# Editing a helical minibinder against a bacterial cupin

The target is a bacterial cupin type-2 domain-containing protein.

Target sequence: MGNLWQLPDPLPDQEQFDLLLQNSNITLERIVSSGQITPAGEWYDQDRAEWVVLLQGKAEITYDTGELISLNQGDYLLIPARKKHRVTFTSQQPPCIWLALHFS

Starting binder sequence: SLEEDERDYRMLQRGKRNIEEAKREIERKGELTPELRALFEIILNSFRRALRELKEEIEREKKEANQ

Structure prediction before any mutation:
Amino acid sequence: MGNLWQLPDPLPDQEQFDLLLQNSNITLERIVSSGQITPAGEWYDQDRAEWVVLLQGKAEITYDTGELISLNQGDYLLIPARKKHRVTFTSQQPPCIWLALHFS
Amino acid sequence: SLEEDERDYRMLQRGKRNIEEAKREIERKGELTPELRALFEIILNSFRRALRELKEEIEREKKEANQ
């Protein structure tokens, strides 16, 4: 039994990743972010598509094309496989709670 | 573009099938808690909506391409 809304206290310096479910075709994680972003010059470039939902907070994701996607509480986004992206903003008050599903 | 949208549609369809199979697998193991079932339902409902919306967009794009 778990609670998606329960935050670590105190919040860690790095993002917290909690594996909720994994099989050969999917990985489901909860992610807690509080100001952390993808370092400049680094990009995620994943073999699997990702369905991400922002359950709490505000965030921004930027594609390598320069397109910026703003996410508010309850927003979801499909990031296709091999689409380069970075997280360019995560709120601290409140912290971000994400639900990320990687699938093939 | 139409090509990109059709690719995304196929990817979402495949993803939805894999998520459904993952749910069945966990259910067979007796590990499908009420909390996890609720998460699967949220995810699957969002996929159904996304597929519906993207199908409508694809149909619009095909219509425009034939004009």

All structures and binding effects described here are computed predictions, not measurements.

## Trial 1

The edits are E35L and S46P, both in the binder's second helix. E35 rests against target M1, while S46 lies against target W51 and hydrogen-bonds to it.

The variant is predicted to bind worse than the starting design, and no reliable complex emerges. Proline removes the hydroxyl and tends to disrupt helices, making it a plausible cause, but the two edits cannot be separated.

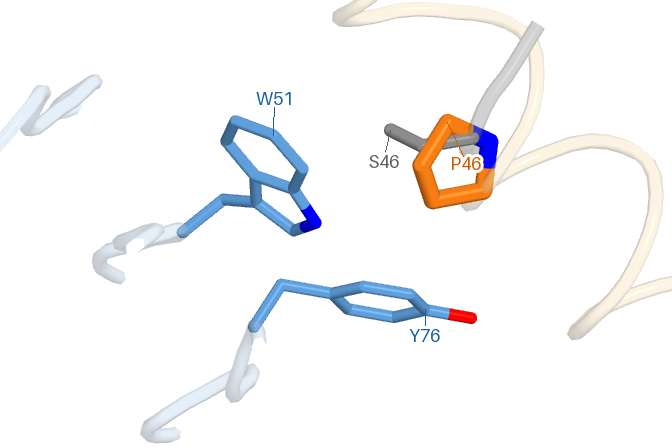
S46P near target W51 and Y76, with the old side chain gray, the new one orange and target residues blue. The close-ups each come from a single predicted structure, whose polar contacts are dashed; the text follows the consensus of the predictions, so the two can differ.

## Trial 2

S46L, on its own, replaces the serine that hydrogen-bonds to target W51.

With S46L in place, the binder is predicted to underperform the starting design, still the best design so far. Its placement is uncertain. Leucine suits a helix, so added bulk or the missing hydroxyl is the likelier problem.

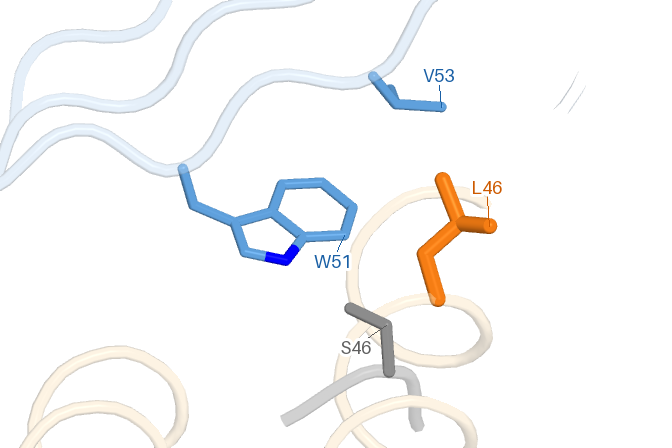
S46L near target W51 and V53.

## Trial 3

A22L enlarges a first-helix alanine that touches target I26.

Relative to the best design so far, predicted binding is essentially unchanged, and the edit is not kept. The model gives no dependable pose, so it cannot show whether leucine adds useful contact.

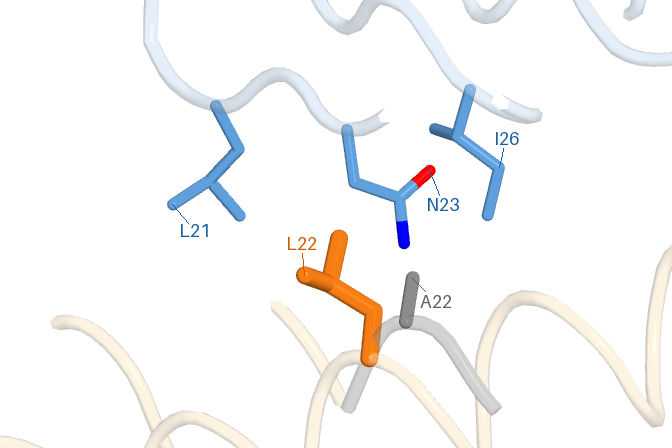
A22L near target L21, N23 and I26.

## Trial 4

A22L is now paired with I26W in the same helix. Binder A22 touches target I26, and binder I26 touches target L21.

The variant is expected to bind worse than the best design so far and has no well-defined pose. Since A22L alone made little difference, suspicion falls on the tryptophan, which may be too large here, at least beside L22.

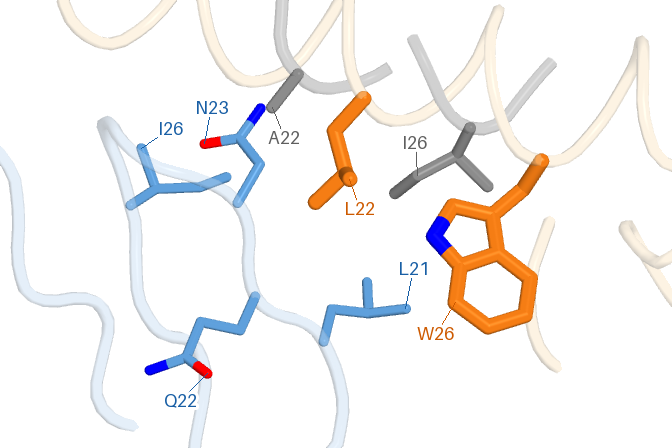
A22L and I26W near target L21, Q22, N23 and I26.

## Trial 5

F47M changes a second-helix phenylalanine that sits against W51, L101 and F103 on the target's strands.

With F47M in place, the binder is predicted to outperform the best design so far by a wide margin, and the edit is carried forward.

M47 keeps W51 and L101 but leaves F103. The first helix's contacts change too: D8 reaches target L78, M11 reaches target F103, and R14 hydrogen-bonds to the backbone of target S104. Binder L12 and I19 let go of target L78 and L101, respectively. A flexible hydrophobic chain probably lets the helices settle more comfortably than a rigid ring does.

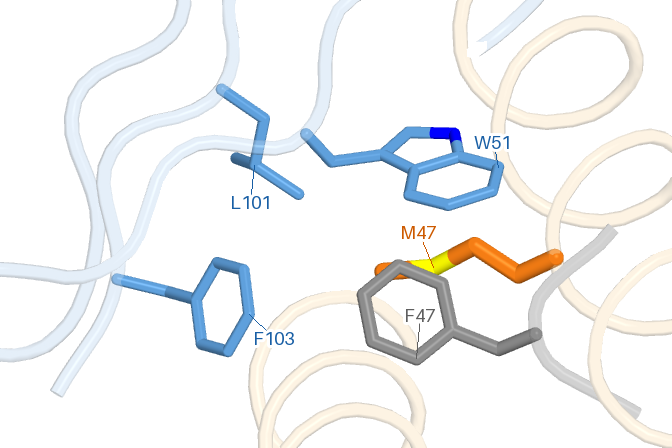
F47M near target W51, L101 and F103.

## Trial 6

L12M alters a first-helix leucine that now leans on target W51.

Relative to the best design so far, predicted binding deteriorates, so leucine stays. M12 touches both W51 and target L78, and these contacts do not explain the loss. Leucine's compact, branched shape may simply fit better.

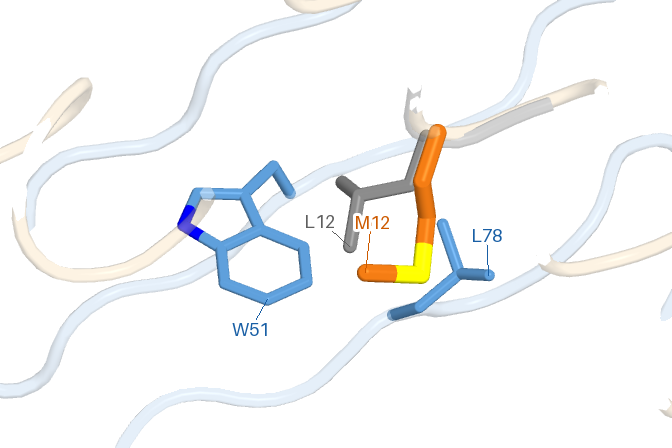
L12M near target W51 and L78.

## Trial 7

R14E reverses the charge of a first-helix arginine that lies against target S104 and hydrogen-bonds to its backbone.

The variant is predicted to bind worse than the best design so far and is dropped. E14 only grazes S104, and binder I43 loses target L99. Glutamate is shorter and cannot donate a hydrogen bond as arginine does, which probably accounts for the decline.

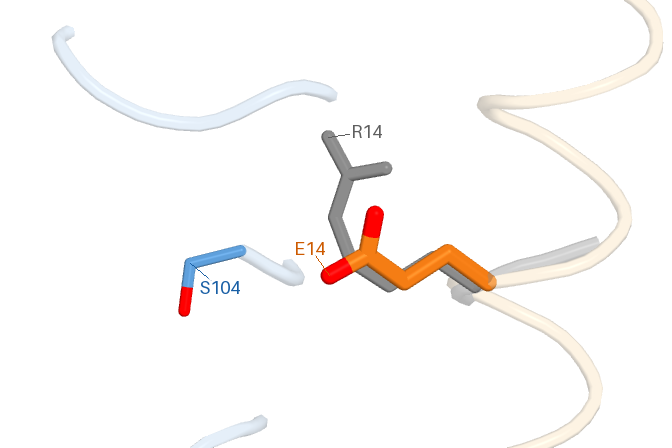
R14E near target S104.

## Trial 8

R49W replaces a second-helix arginine that lies along target Y76.

With R49W in place, the binder is expected to underperform the best design so far, so arginine remains. W49 still meets Y76, while binder E35 loses target G2. The cause is unclear, though arginine's flexibility or charge may suit the tyrosine better than another ring does.

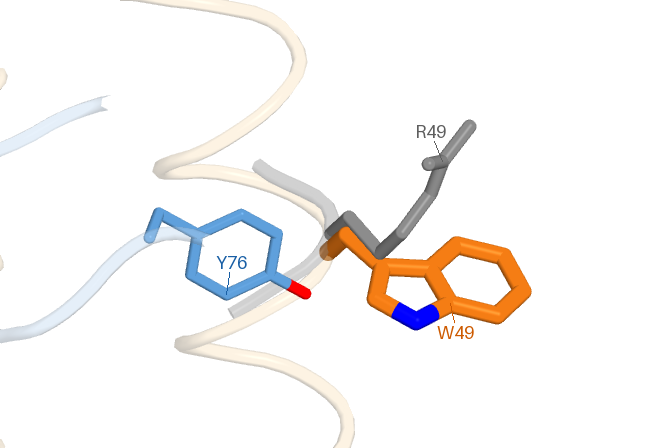
R49W near target Y76.

## Trial 9

L12N puts a small amide in place of the leucine against target W51.

Relative to the best design so far, predicted binding deteriorates sharply, and the edit is discarded. No convincing complex is found. Together with the milder loss from methionine, this suggests that position 12 needs a nonpolar side chain and is also sensitive to shape.

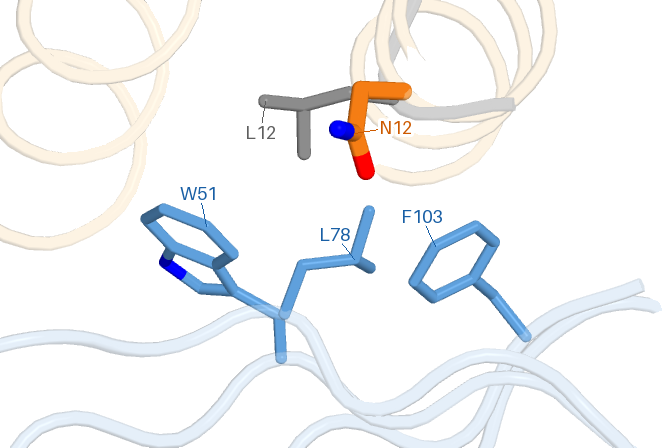
L12N, laid onto the earlier design's pose, near target W51, L78 and F103.

## Trial 10

L39T and S46L both alter the second helix. L39 contacts target L4, L20 and L99, while S46 hydrogen-bonds to target W51 and touches target Y76.

The variant is predicted to bind worse than the best design so far, and neither edit is kept. T39 no longer reaches L20, and L46 trades W51 for target V53 while keeping Y76. Binder I19 regains target L101, and binder E35 loses target M1. S46L was already unfavorable in the starting design, so threonine's share of the loss is unknown.

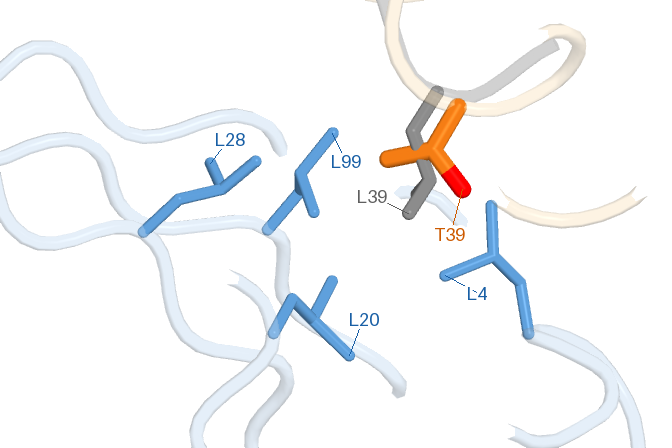
L39T near target L4, L20, L28 and L99.

## Trial 11

I42M changes a second-helix isoleucine that only brushes target L4, L55 and L99.

With I42M in place, the binder is predicted to fall far short of the best design so far, and isoleucine stays. The variant cannot be placed reliably. Such light contacts do not explain so large a loss, although the longer methionine might crowd the target's leucines.

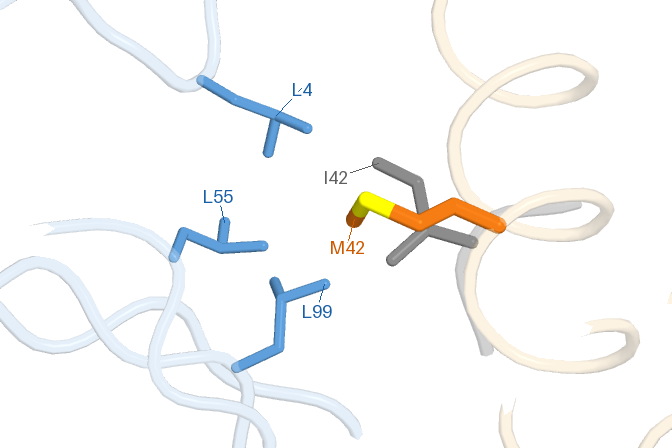
I42M, laid onto the earlier design's pose, near target L4, L55 and L99.

## Trial 12

S46N offers a larger polar side chain in place of the serine that touches target Y76 and hydrogen-bonds to target W51.

Relative to the best design so far, predicted binding deteriorates greatly, so the edit is dropped. The pose is again uncertain. Asparagine can form hydrogen bonds, so polarity alone seems insufficient, and serine's small size probably matters.

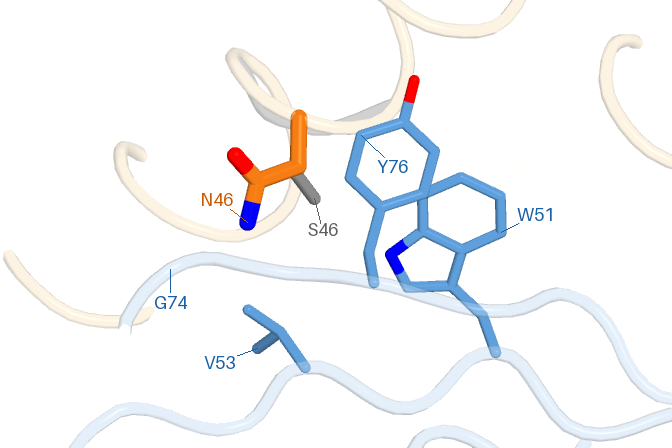
S46N near target W51, V53, G74 and Y76.

## Trial 13

A50G removes a second-helix methyl group that touches target W51 and Y76.

The variant is predicted to bind better than the best design so far, and A50G joins F47M.

G50 only skims the two rings. Binder I19 gains target I26 and L101, binder I43 shifts from target L28 to W51, and binder E35 loses target G2. Glycine usually destabilizes a helix, but here the freed space may let neighboring residues sit more snugly.

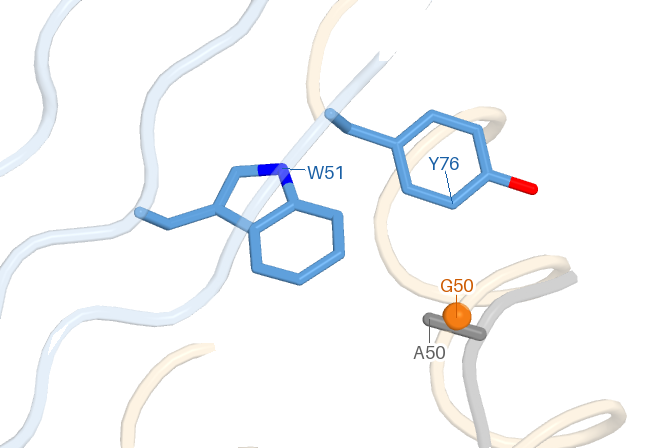
A50G near target W51 and Y76.

## Trial 14

M11A and I19V shrink two first-helix side chains. M11 touches target A49, L78, P80 and F103, and I19 touches target I26 and L101.

With both edits in place, the binder is predicted to outperform the best design so far, and both are carried forward. A11 keeps only a faint touch on F103, and V19 retains L101. Lost contacts cannot by themselves explain a gain. Relief of crowding might, but neither edit can be credited individually.

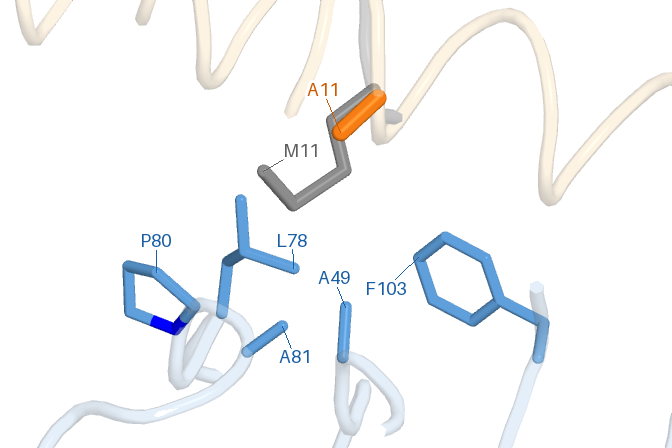
M11A near target A49, L78, P80, A81 and F103.

## Trial 15

E53R reverses the charge of a second-helix glutamate that rests on target Y76 and hydrogen-bonds to it.

Relative to the best design so far, predicted binding holds about steady, and the edit is not adopted. R53 makes no lasting contact with the target, suggesting that the glutamate's hydrogen bond contributes little.

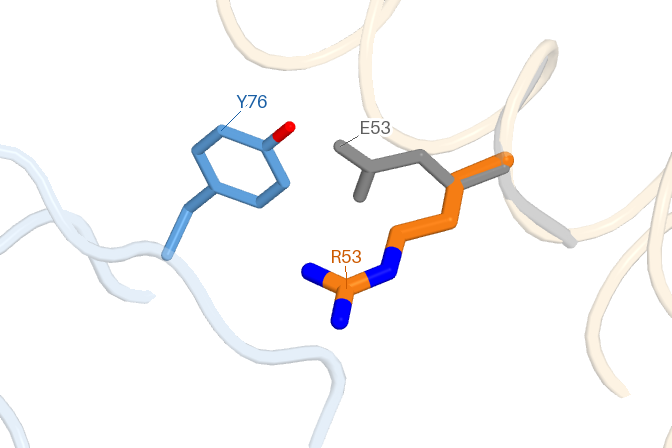
E53R near target Y76.

## Trial 16

E35D shortens the second-helix glutamate that touches M1, at the target's N-terminus.

The variant is expected to bind about as well as the best design so far, and glutamate is retained. D35 only brushes target M1 and G2. This loop contact appears peripheral enough to tolerate either acid.

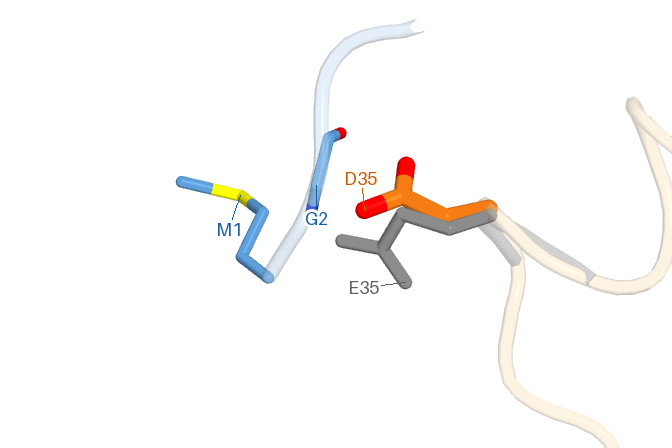
E35D near target M1 and G2.

## Trial 17

M47N replaces the methionine lying against target W51 and L101.

With M47N in place, the binder is predicted to do far worse than the best design so far, so methionine stays. No trustworthy pose results. The earlier gain at this position was apparently not just a matter of removing bulk: a short polar amide is probably ill suited to these nonpolar neighbors.

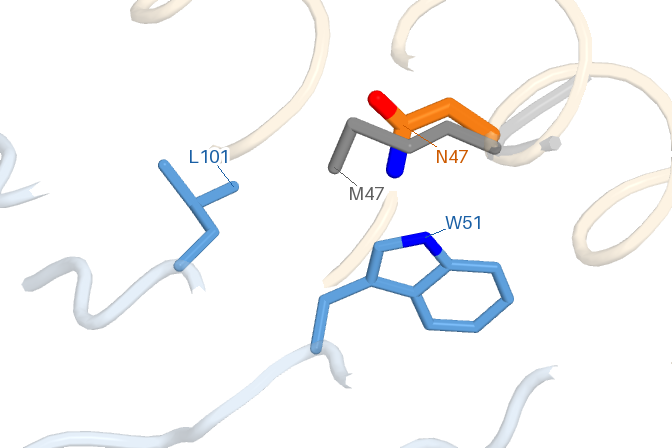
M47N, laid onto the earlier design's pose, near target W51 and L101.

## Trial 18

L39F and I43D lie one turn apart in the second helix. L39 contacts target L4, L20, L28 and L99, and I43 contacts target W51.

Relative to the best design so far, predicted binding deteriorates steeply, and both edits are discarded.

F39 keeps only L4 and L20, while D43 leaves W51 for L99. New contacts form from binder A22, E35 and I42 to target I26, G2 and L99, respectively, but do not compensate. Burying a charge among hydrophobic residues is a likely cost, though the phenylalanine may also fit poorly.

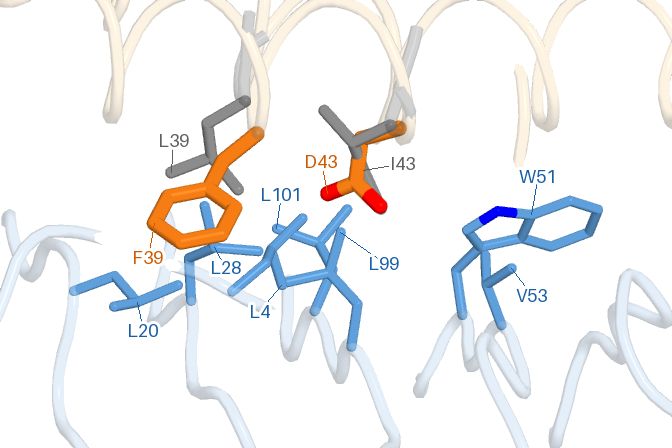
L39F and I43D near target L4, L20, L28, W51, V53, L99 and L101.

## Trial 19

S46N and E53R are combined in the second helix. Both original residues touch target Y76, with S46 hydrogen-bonding to target W51 and E53 to Y76.

The variant is predicted to bind worse than the best design so far and is not kept.

N46 preserves the hydrogen bond to W51 and adds target V53, while R53 hydrogen-bonds to Y76. Binder V19 gains target I26, but binder I43 loses W51. The separate trials point to S46N as the likelier cause, with its extra bulk perhaps displacing neighbors even when the hydrogen bond survives.

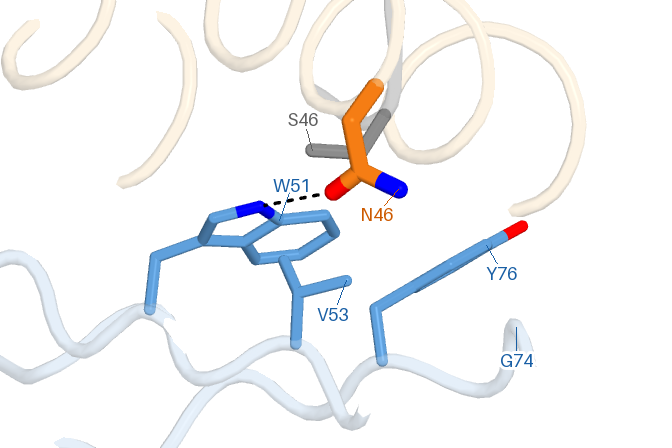
S46N near target W51, V53, G74 and Y76.

## What this target wants

The best design overall comes from trial 14 and carries M11A, I19V, F47M and A50G. It is predicted to bind far better than the starting design, with a confidently modelled interface.

Final binder sequence: SLEEDERDYRALQRGKRNVEEAKREIERKGELTPELRALFEIILNSMRRGLRELKEEIEREKKEANQ

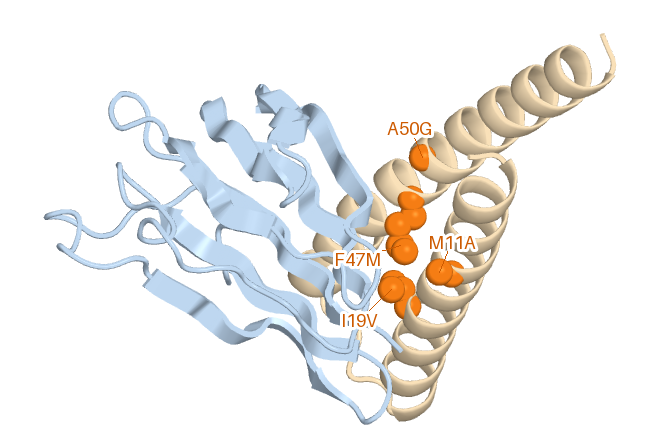
The final complex, with the target pale blue, the binder pale orange and side chains that differ from the start as orange spheres.

The predictions favor modestly sized side chains against the target's hydrophobic strands. Target W51 is the hub, met by binder L12, I43, S46 and M47. Position 47 favors flexible, nonpolar methionine, position 12 leucine, and position 46 a small hydrogen-bonding serine. Glycine is favored at 50, as is the smaller pair A11 and V19.

Binder L39 covers target L4, L20, L28 and L99, while binder I26 and F40 meet target L21. Binder I42 is best left alone despite its light contacts. Among the polar positions, the predictions favor arginine at 14 and 49, although the final model's hydrogen bond to target S104 comes from binder N18. Positions 35 and 53 tolerate the single edits tried.

The predictions argue against asparagine at 12 or 47, larger residues at 46, tryptophan at 49 and, less certainly, tryptophan at 26 or aspartate at 43. On this surface, they favor fit over a greater number of contacts.